User: The target is a putative dioxygenase ferredoxin subunit from Gammaproteobacteria: MTSSDWTAVARVGEIPDQQCLRCDIDDEPIAVYNLRGEYFAIEDRCSHDDGELADGWVENGCAVCPRHGARFDIRTGRVTAPPAYEDIHSFPLRVVGDVIEVYDDRD

The starting antibody Fv, numbered sequentially along each chain, is VH: QVQLQQWGAGLLKPSETLSLTCAVYGGSLRGSLLSWIRQPPGKGLEWIGEITDDGDTNYNPSLKSRVTMSVDTSKNQFSLKVSSVTAADTAVYFCARNGHYYMGMDVWGKGTTVTVSS VL: QSVLTQPPSASGTPGQRVSISCSGSSSNIGKTSVWWYQQLPGTAPKLLIFEDNQRPSGVPDRFSGSKSGTSASLAISGLRSEDEADYYCAALDLSLPMFVFGTGTKVTVL

Folding the sequences together gives this model.
């Protein structure tokens, strides 16, 4: 059962540009990224080997897994480079005042 | 600075097993995605497959039943075997490495010409 | 059938712009990144473009990539004799799944 509410994960300004913050929502790891003042939430998971994307870096709007270089589009969760060949989940995100909130919409 | 050197037998008879090895110099294969690609004479590039430094593989489905890749991190090497070769396997075989920065095959071996006799 | 289809050849005179198309599908170019590789005669391929339109260090800016829908294009502006080579697009195909090269385009400088 998914959460019926939004989870506060950070304040605007707490996540440096081109970086992320880890959080857990419903015991699932999520990474929240800042891309030039816009915020996005995706699974903190490489679909290849379940490695943590938050241990990697950002290039050209993609999260890069440090284990083998798989890439995922941060805005959409789409896979963009091997050895991953499956998308990861992208979560609804909103900014209310200066609070960043994420909604776990997985069924 | 990173270079790939490759070797293996270049002349085979039908039904034999092609065996090629590629070594990484000037860097470690750790954290790399490693690939084999072939090119028949006068034709285009064909991706054979890839292997991670911890041994996970993905093979071209059309070749999968005959292809085995392996990696030896202690020697900084990875290998390709293609069983039951025919004349259709005659090609130049390349090894390549995907780096983390470009996510493409940014370092290539010089190629090994493999001829399967008729 | 080929997953990524390119014209077999293209040509131009020095200084001209040459474009090479790459036709794919919704399971590859329509969903994920495109790479381009240059293969000079008698040599191994060289990475030319990654992530649709990005150039590795050392690749001149007269090479440019673009993508629209399920198709991609490589453009070479200011064509030079050293650009005479085979050019391959490449992409992930998520349905197979595998990495796939296009059929290749031979560029001739007239």
């Amino acid at each position: 059962m998914t959460s019926s509410d939004w989870t506060a994960v950070a304040r605007v300004g707490e996540i440096p540009d081109q970086q992320c913050l880890r959080c857990d929502i419903d015991d699932e790891p999520i990474a929240v990224y800042n891309l030039r003042g816009e915020y996005f939430a995706i699974e903190d998971r490489c679909s290849h080997d379940d490695g943590e994307l938050a241990d990697g870096w950002v290039e050209n709007g993609c999260a890069v897994c440090p284990r083998h270089g798989a890439r995922f589009d941060i805005r959409t969760g789409r896979v963009t480079a091997p050895p991953a060949y499956e998308d990861i989940h992208s979560f609804p995100l909103r900014v209310v005042g200066d609070v960043i909130e994420v909604y776990d919409d997985r069924d | 600075q990173v270079q790939l050197q490759q070797w293996g037998a270049g002349l085979l008879k039908p039904s034999e097993t092609l065996s090629l090895t590629c070594a990484v110099y000037g860097g470690s294969l750790r954290g790399s995605l490693l690939s084999w690609i072939r090119q028949p004479p006068g034709k285009g590039l064909e991706w054979i497959g890839e292997i991670t430094d911890d041994g996970d593989t993905n093979y071209n489905p059309s070749l999968k039943s005959r292809v085995t890749m392996s990696v030896d991190t202690s020697k900084n090497q990875f290998s390709l075997k293609v069983s039951s070769v025919t004349a259709a396997d005659t090609a130049v075989y390349f090894c390549a490495r995907n780096g983390h920065y470009y996510m493409g095959m940014d370092v290539w071996g010089k190629g090994t010409t493999v001829t399967v006799s008729s | 059938q080929s997953v990524l289809t390119q014209p077999p050849s293209a040509s131009g005179t020095p200084g001209q712009r040459v474009s090479i198309s790459c036709s794919g599908s919704s399971s590859n170019i329509g969903k994920t990144s495109v790479w381009w590789y240059q293969q000079l005669p008698g040599t191994a391929p060289k990475l030319l473009i990654f992530e649709d339109n990005q150039r590795p260090s050392g690749v001149p800016d007269r090479f440019s990539g673009s993508k629209s829908g399920t198709s991609a294009s490589l453009a070479i502006s200011g064509l030079r004799s050293e650009d005479e080579a085979d050019y391959y697009c490449a992409a992930l195909d998520l349905s197979l799944p595998m990495f796939v090269f296009g059929t290749g385009t031979k560029v001739t400088v007239l």

Advisor: All structures and binding changes here are computed predictions, not laboratory measurements.

User: The first step pairs VH D54K with VH M103L. Asp54 grazes target His68, and Met103 rests against target Arg71 and Ala81. Which binds more tightly, the variant or the starting design?

Advisor: The starting design is predicted to, by far, and remains the current lead. The variant cannot be placed reliably, so neither substitution can be singled out.

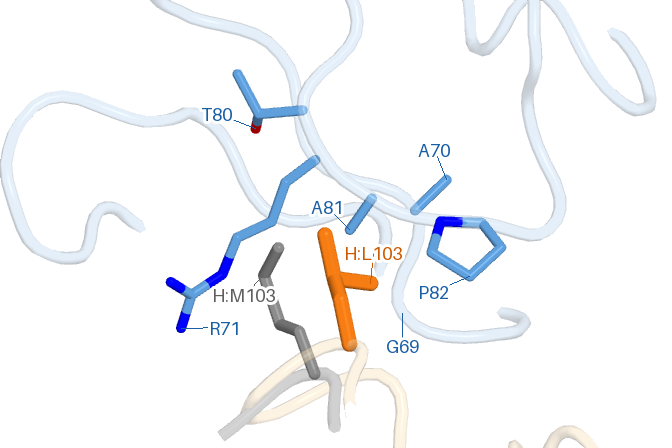
VH M103L overlaid on the starting pose, with the old side chain gray, the new one orange, and target residues including Arg71 and Ala81 blue. In every panel, a dashed line is a polar contact in that particular model; a bond that most other predictions lack is treated as absent in the text.

User: VL Phe99 lightly touches target Tyr85. How does F99Y change affinity?

Advisor: Predicted affinity is about the same, so the lead stands. Tyr99 only brushes target Pro82 and Tyr85, and its hydroxyl apparently adds little.

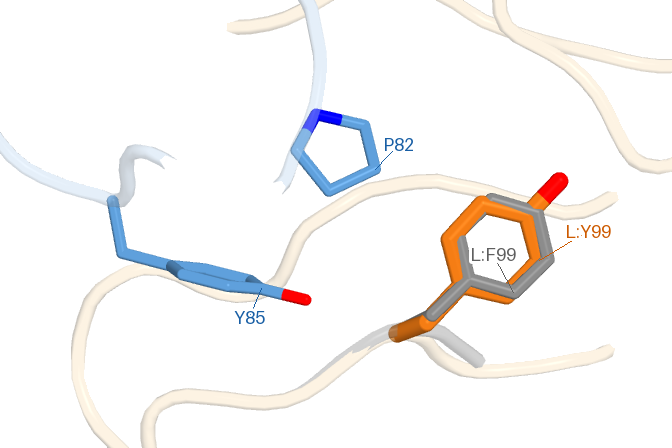
VL F99Y beside target Pro82 and Tyr85.

User: VH Thr52 sits against target His68 and Pro83. With T52S, does the antibody hold on differently?

Advisor: Yes, its predicted hold is far weaker, with no reliable pose, so Thr52 stays. Serine keeps the hydroxyl but lacks the methyl group, which probably supplies important packing.

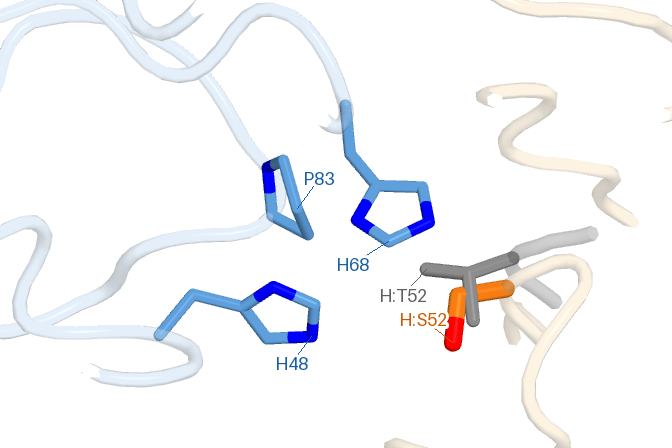
VH T52S with target His48, His68 and Pro83.

User: VH Asp56 grazes target His48, as VL Phe99 does target Tyr85. Would VH D56Y with VL F99H lose grip?

Advisor: Yes, the modelled grip loosens, and the pair is dropped. Without a dependable pose, the cause is unclear.

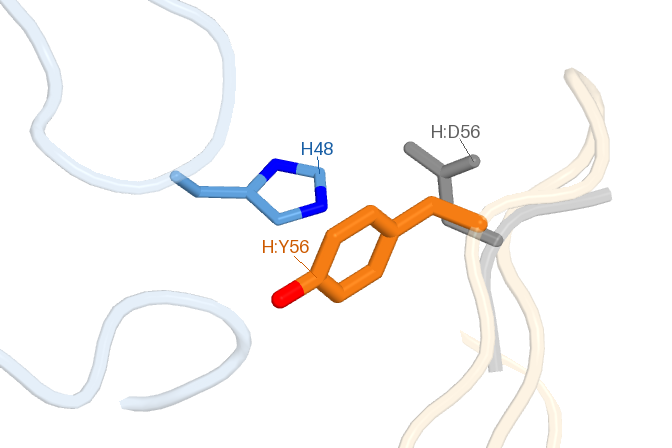
VH D56Y near target His48.

User: VL Leu92 lies against target Ala81, Pro82 and Tyr85, and VL Leu94 against target Val79 and Tyr85. What do L92I and L94I together do to the interaction?

Advisor: Nothing notable is predicted, so the lead is unchanged. Ile92 meets target Val79, Pro82 and Tyr85, Ile94 makes lighter contact, and VL Lys31 gains a salt bridge to target Asp87. This hydrophobic patch seems to tolerate different branching at similar size.

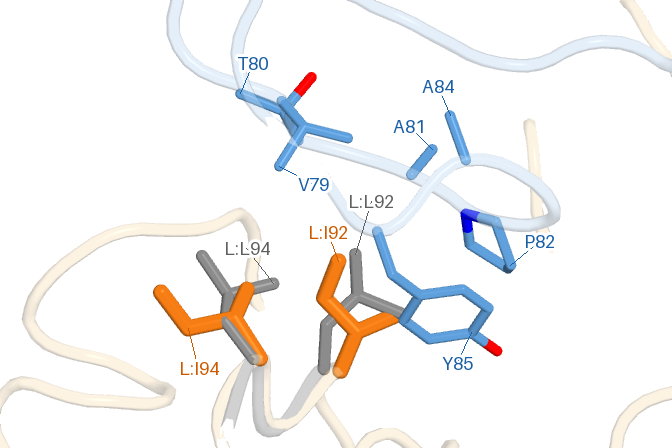
VL L92I and L94I with target Val79, Ala81, Pro82 and Tyr85.

User: Next come VH M103E and VL L94V. Met103 contacts target Arg71 and Ala81, and Leu94 target Val79 and Tyr85. Does the variant or the current lead bind more tightly?

Advisor: Neither; they look equivalent in the predictions, and the lead stays. Glu103 forms a salt bridge with target Arg71, as VL Lys31 does with target Asp87, while Val94 scarcely reaches its neighbours. The charge pairs may offset reduced packing.

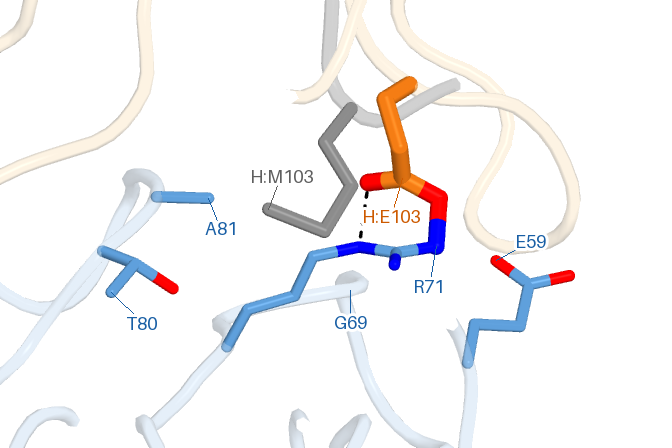
VH M103E with target Glu59, Arg71 and Ala81.

User: VH Gly31 skims target Arg67 and His68. How does G31N change affinity?

Advisor: It raises predicted affinity, making this the current lead. Asn31 lightly touches target Pro66, Arg67 and His68. Hydrogen bonds appear between VH Asp54 and target His68, and between VL Thr32 and the backbone of target Val79. Replacing flexible glycine may steady the loop and help indirectly.

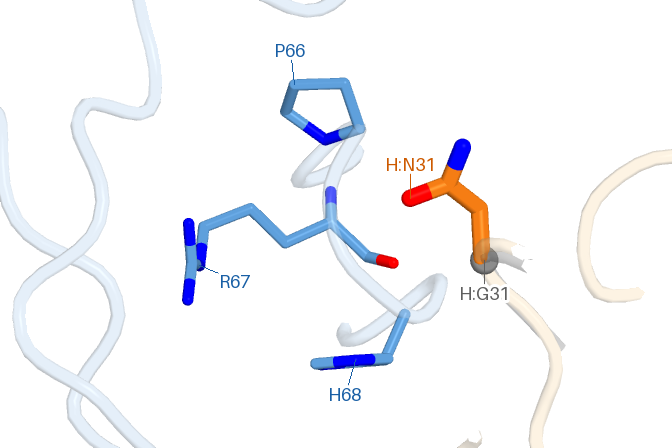
VH G31N beside target Pro66, Arg67 and His68.

User: VH Tyr102 lies against target Arg71 and makes a backbone hydrogen bond to it, while VL Lys31 now pairs with target Asp87. Would VH Y102P with VL K31R lose grip?

Advisor: No, the grip is expected to tighten, and both carry forward. Arg31 keeps the salt bridge, while Pro102 has no persistent target contact. VH His100 gains contact with target His68 and Gly69, bonding to the latter's backbone, and VH Tyr101 loses its backbone bond to target Arg71. Proline may reshape the loop, but either substitution could be responsible.

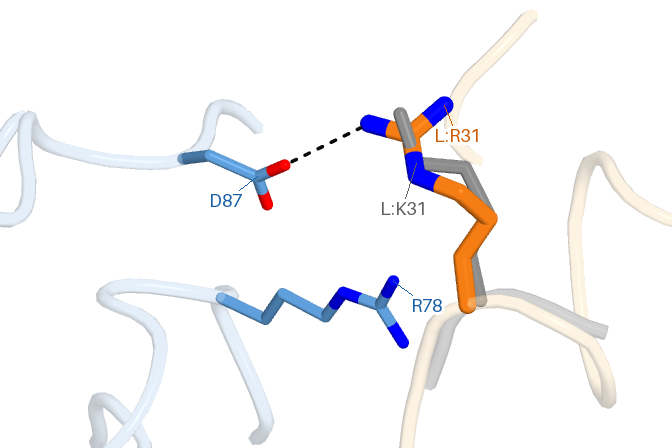
VL K31R with target Arg78 and Asp87.

User: VL Gln54 rests on target Asn60, and VL Leu92 on target Val79, Ala81, Pro82 and Tyr85. What does Q54N plus L92F do to the interaction?

Advisor: It greatly loosens the predicted interaction and is discarded. No trustworthy pose emerges. Phenylalanine may crowd the patch, or the shorter asparagine may fail to reach its partner.

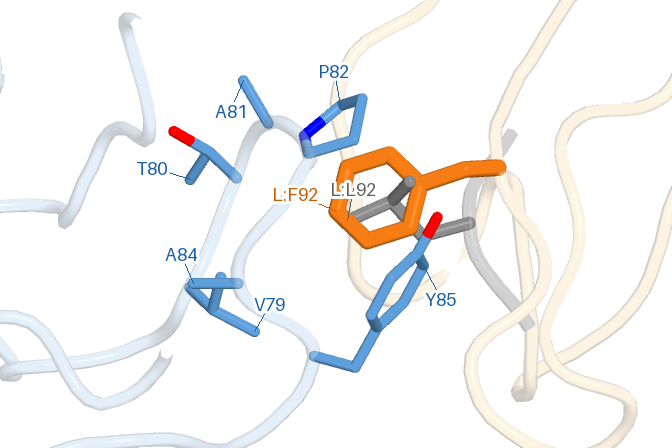
VL L92F with target Val79, Ala81, Pro82 and Tyr85.

User: VH Asn58 and VL Met98 both brush target Tyr85. With VH N58S and VL M98T, does the antibody hold on differently?

Advisor: Yes, its computed hold weakens, so neither is kept. Both new residues still brush that tyrosine, leaving the decline unexplained.

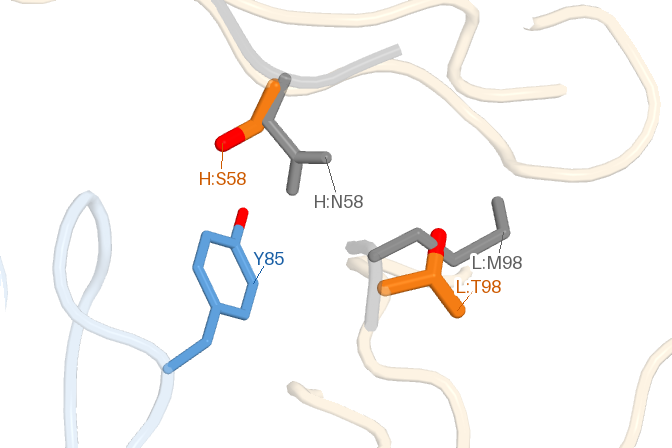
VH N58S and VL M98T around target Tyr85.

User: VH Asp53 hydrogen-bonds to target His68, and VH Met103 contacts target Arg71 and Ala81. Which binds more tightly, D53Q with M103Y or the current lead?

Advisor: The lead is predicted to, and it stays. Gln53 has no stable contact, Tyr103 packs only against target Arg71, and VH His100 lets go of target His68 and Gly69. Weaker anchoring around that target histidine is a plausible cause, though the substitutions are not separated.

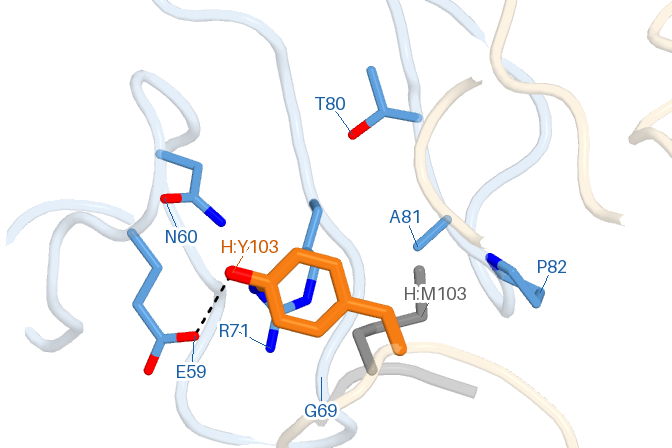
VH M103Y with target Gly69, Arg71 and Ala81.

User: VH Tyr101 leans on target Glu59, and VH Met103 on target Arg71 and Ala81. How does Y101G with M103G change affinity?

Advisor: Predicted affinity rises, and this becomes the current lead. Gly101 makes a backbone hydrogen bond to target Arg71, which Gly103 just grazes. VL Gln54 gains a hydrogen bond to target Asn60, although VH His100 leaves target His68 and Gly69. Shedding bulk may let the loop's backbone settle closer.

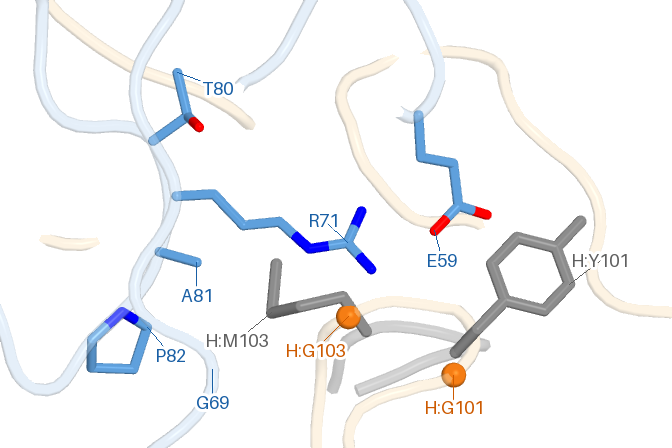
VH Y101G and M103G with target Glu59, Arg71 and Ala81.

User: VL Phe99 skims target Pro82 and Tyr85. With F99I, does the antibody hold on differently?

Advisor: Yes, its modelled hold weakens, so Phe99 remains. Ile99 presses against target Pro82, but the hydrogen bonds from VH Asp54 to target His68 and VL Gln54 to target Asn60 disappear. Since tyrosine is tolerated, a six-membered ring here may help position the loops.

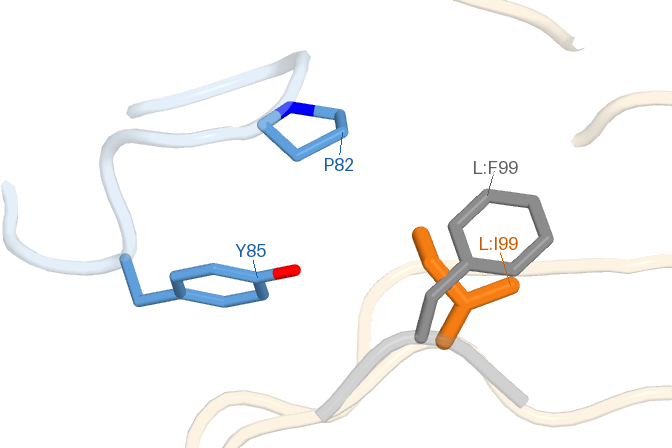
VL F99I beside target Pro82 and Tyr85.

User: VH Gly101 bonds through its backbone to target Arg71, and VL Pro97 rests on target Tyr85. Would VH G101E with VL P97R lose grip?

Advisor: No, the predicted grip stays about the same, and the lead stands. Glu101 hydrogen-bonds to target Trp57 but sits near the like-charged target Glu59. Arg97 keeps the tyrosine contact and adds a salt bridge to target Glu86. VH His100 regains target His68 and Gly69, while VH Thr52 loses target Pro83 and VH Asp54 its bond to target His68. Gains and losses may cancel.

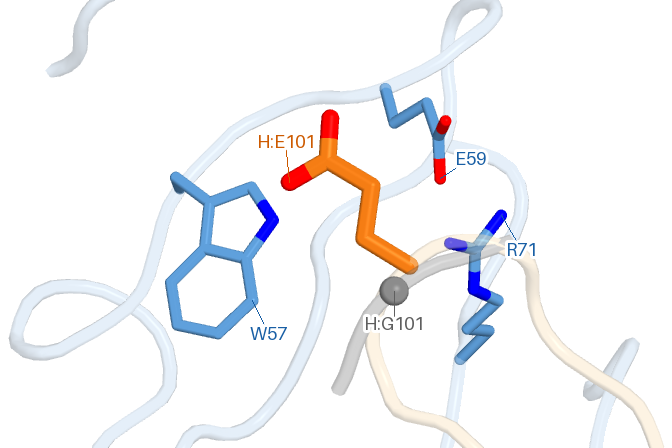
VH G101E with target Trp57, Glu59 and Arg71.

User: VH Asn58 only brushes target Tyr85. What does N58V do to the interaction?

Advisor: It sharply loosens the predicted interaction and is dropped. Val58 packs against that tyrosine, and VL gains contacts with target Thr80 and Asn60. However, VH Asp54 and Gly101 lose their bonds to target His68 and Arg71, and VH His100 leaves target Trp57. The branched side chain may tilt the antibody away from these VH anchors.

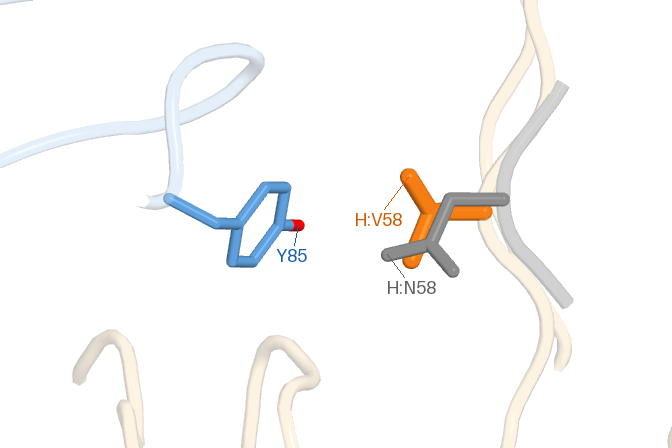
VH N58V beside target Tyr85.

User: Which design is best overall?

Advisor: The one carrying VH G31N, Y101G, Y102P and M103G with VL K31R, predicted to bind far better than the start, with a confidently modelled interface: VH: QVQLQQWGAGLLKPSETLSLTCAVYGGSLRNSLLSWIRQPPGKGLEWIGEITDDGDTNYNPSLKSRVTMSVDTSKNQFSLKVSSVTAADTAVYFCARNGHGPGGMDVWGKGTTVTVSS VL: QSVLTQPPSASGTPGQRVSISCSGSSSNIGRTSVWWYQQLPGTAPKLLIFEDNQRPSGVPDRFSGSKSGTSASLAISGLRSEDEADYYCAALDLSLPMFVFGTGTKVTVL

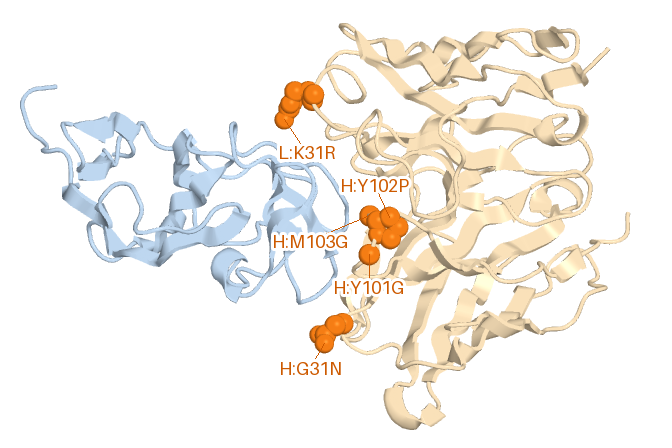
The final complex, with the target pale blue, the antibody pale orange and the changed side chains as orange spheres.

User: What does this target want from a binder?

Advisor: The predictions favor hydrophobic cover over target Val79 and Ala81 through Tyr85, supplied by VH Leu33 and VL Trp35, Leu92, Leu94 and Pro97. Polar partners surround it: VH Glu50 for target Tyr85, VH Asp53 and Asp54 for target His68, VL Glu51 for target Arg71, VL Gln54 for target Asn60, and a positive charge at VL 31 for target Asp87.

They also favor threonine at VH 52, asparagine at VH 31 and 58, a compact Gly-Pro-Gly at VH 101 to 103, and phenylalanine or tyrosine at VL 99. They argue against serine at VH 52, valine at VH 58, isoleucine at VL 99 and, less certainly, a bulky ring at VL 92.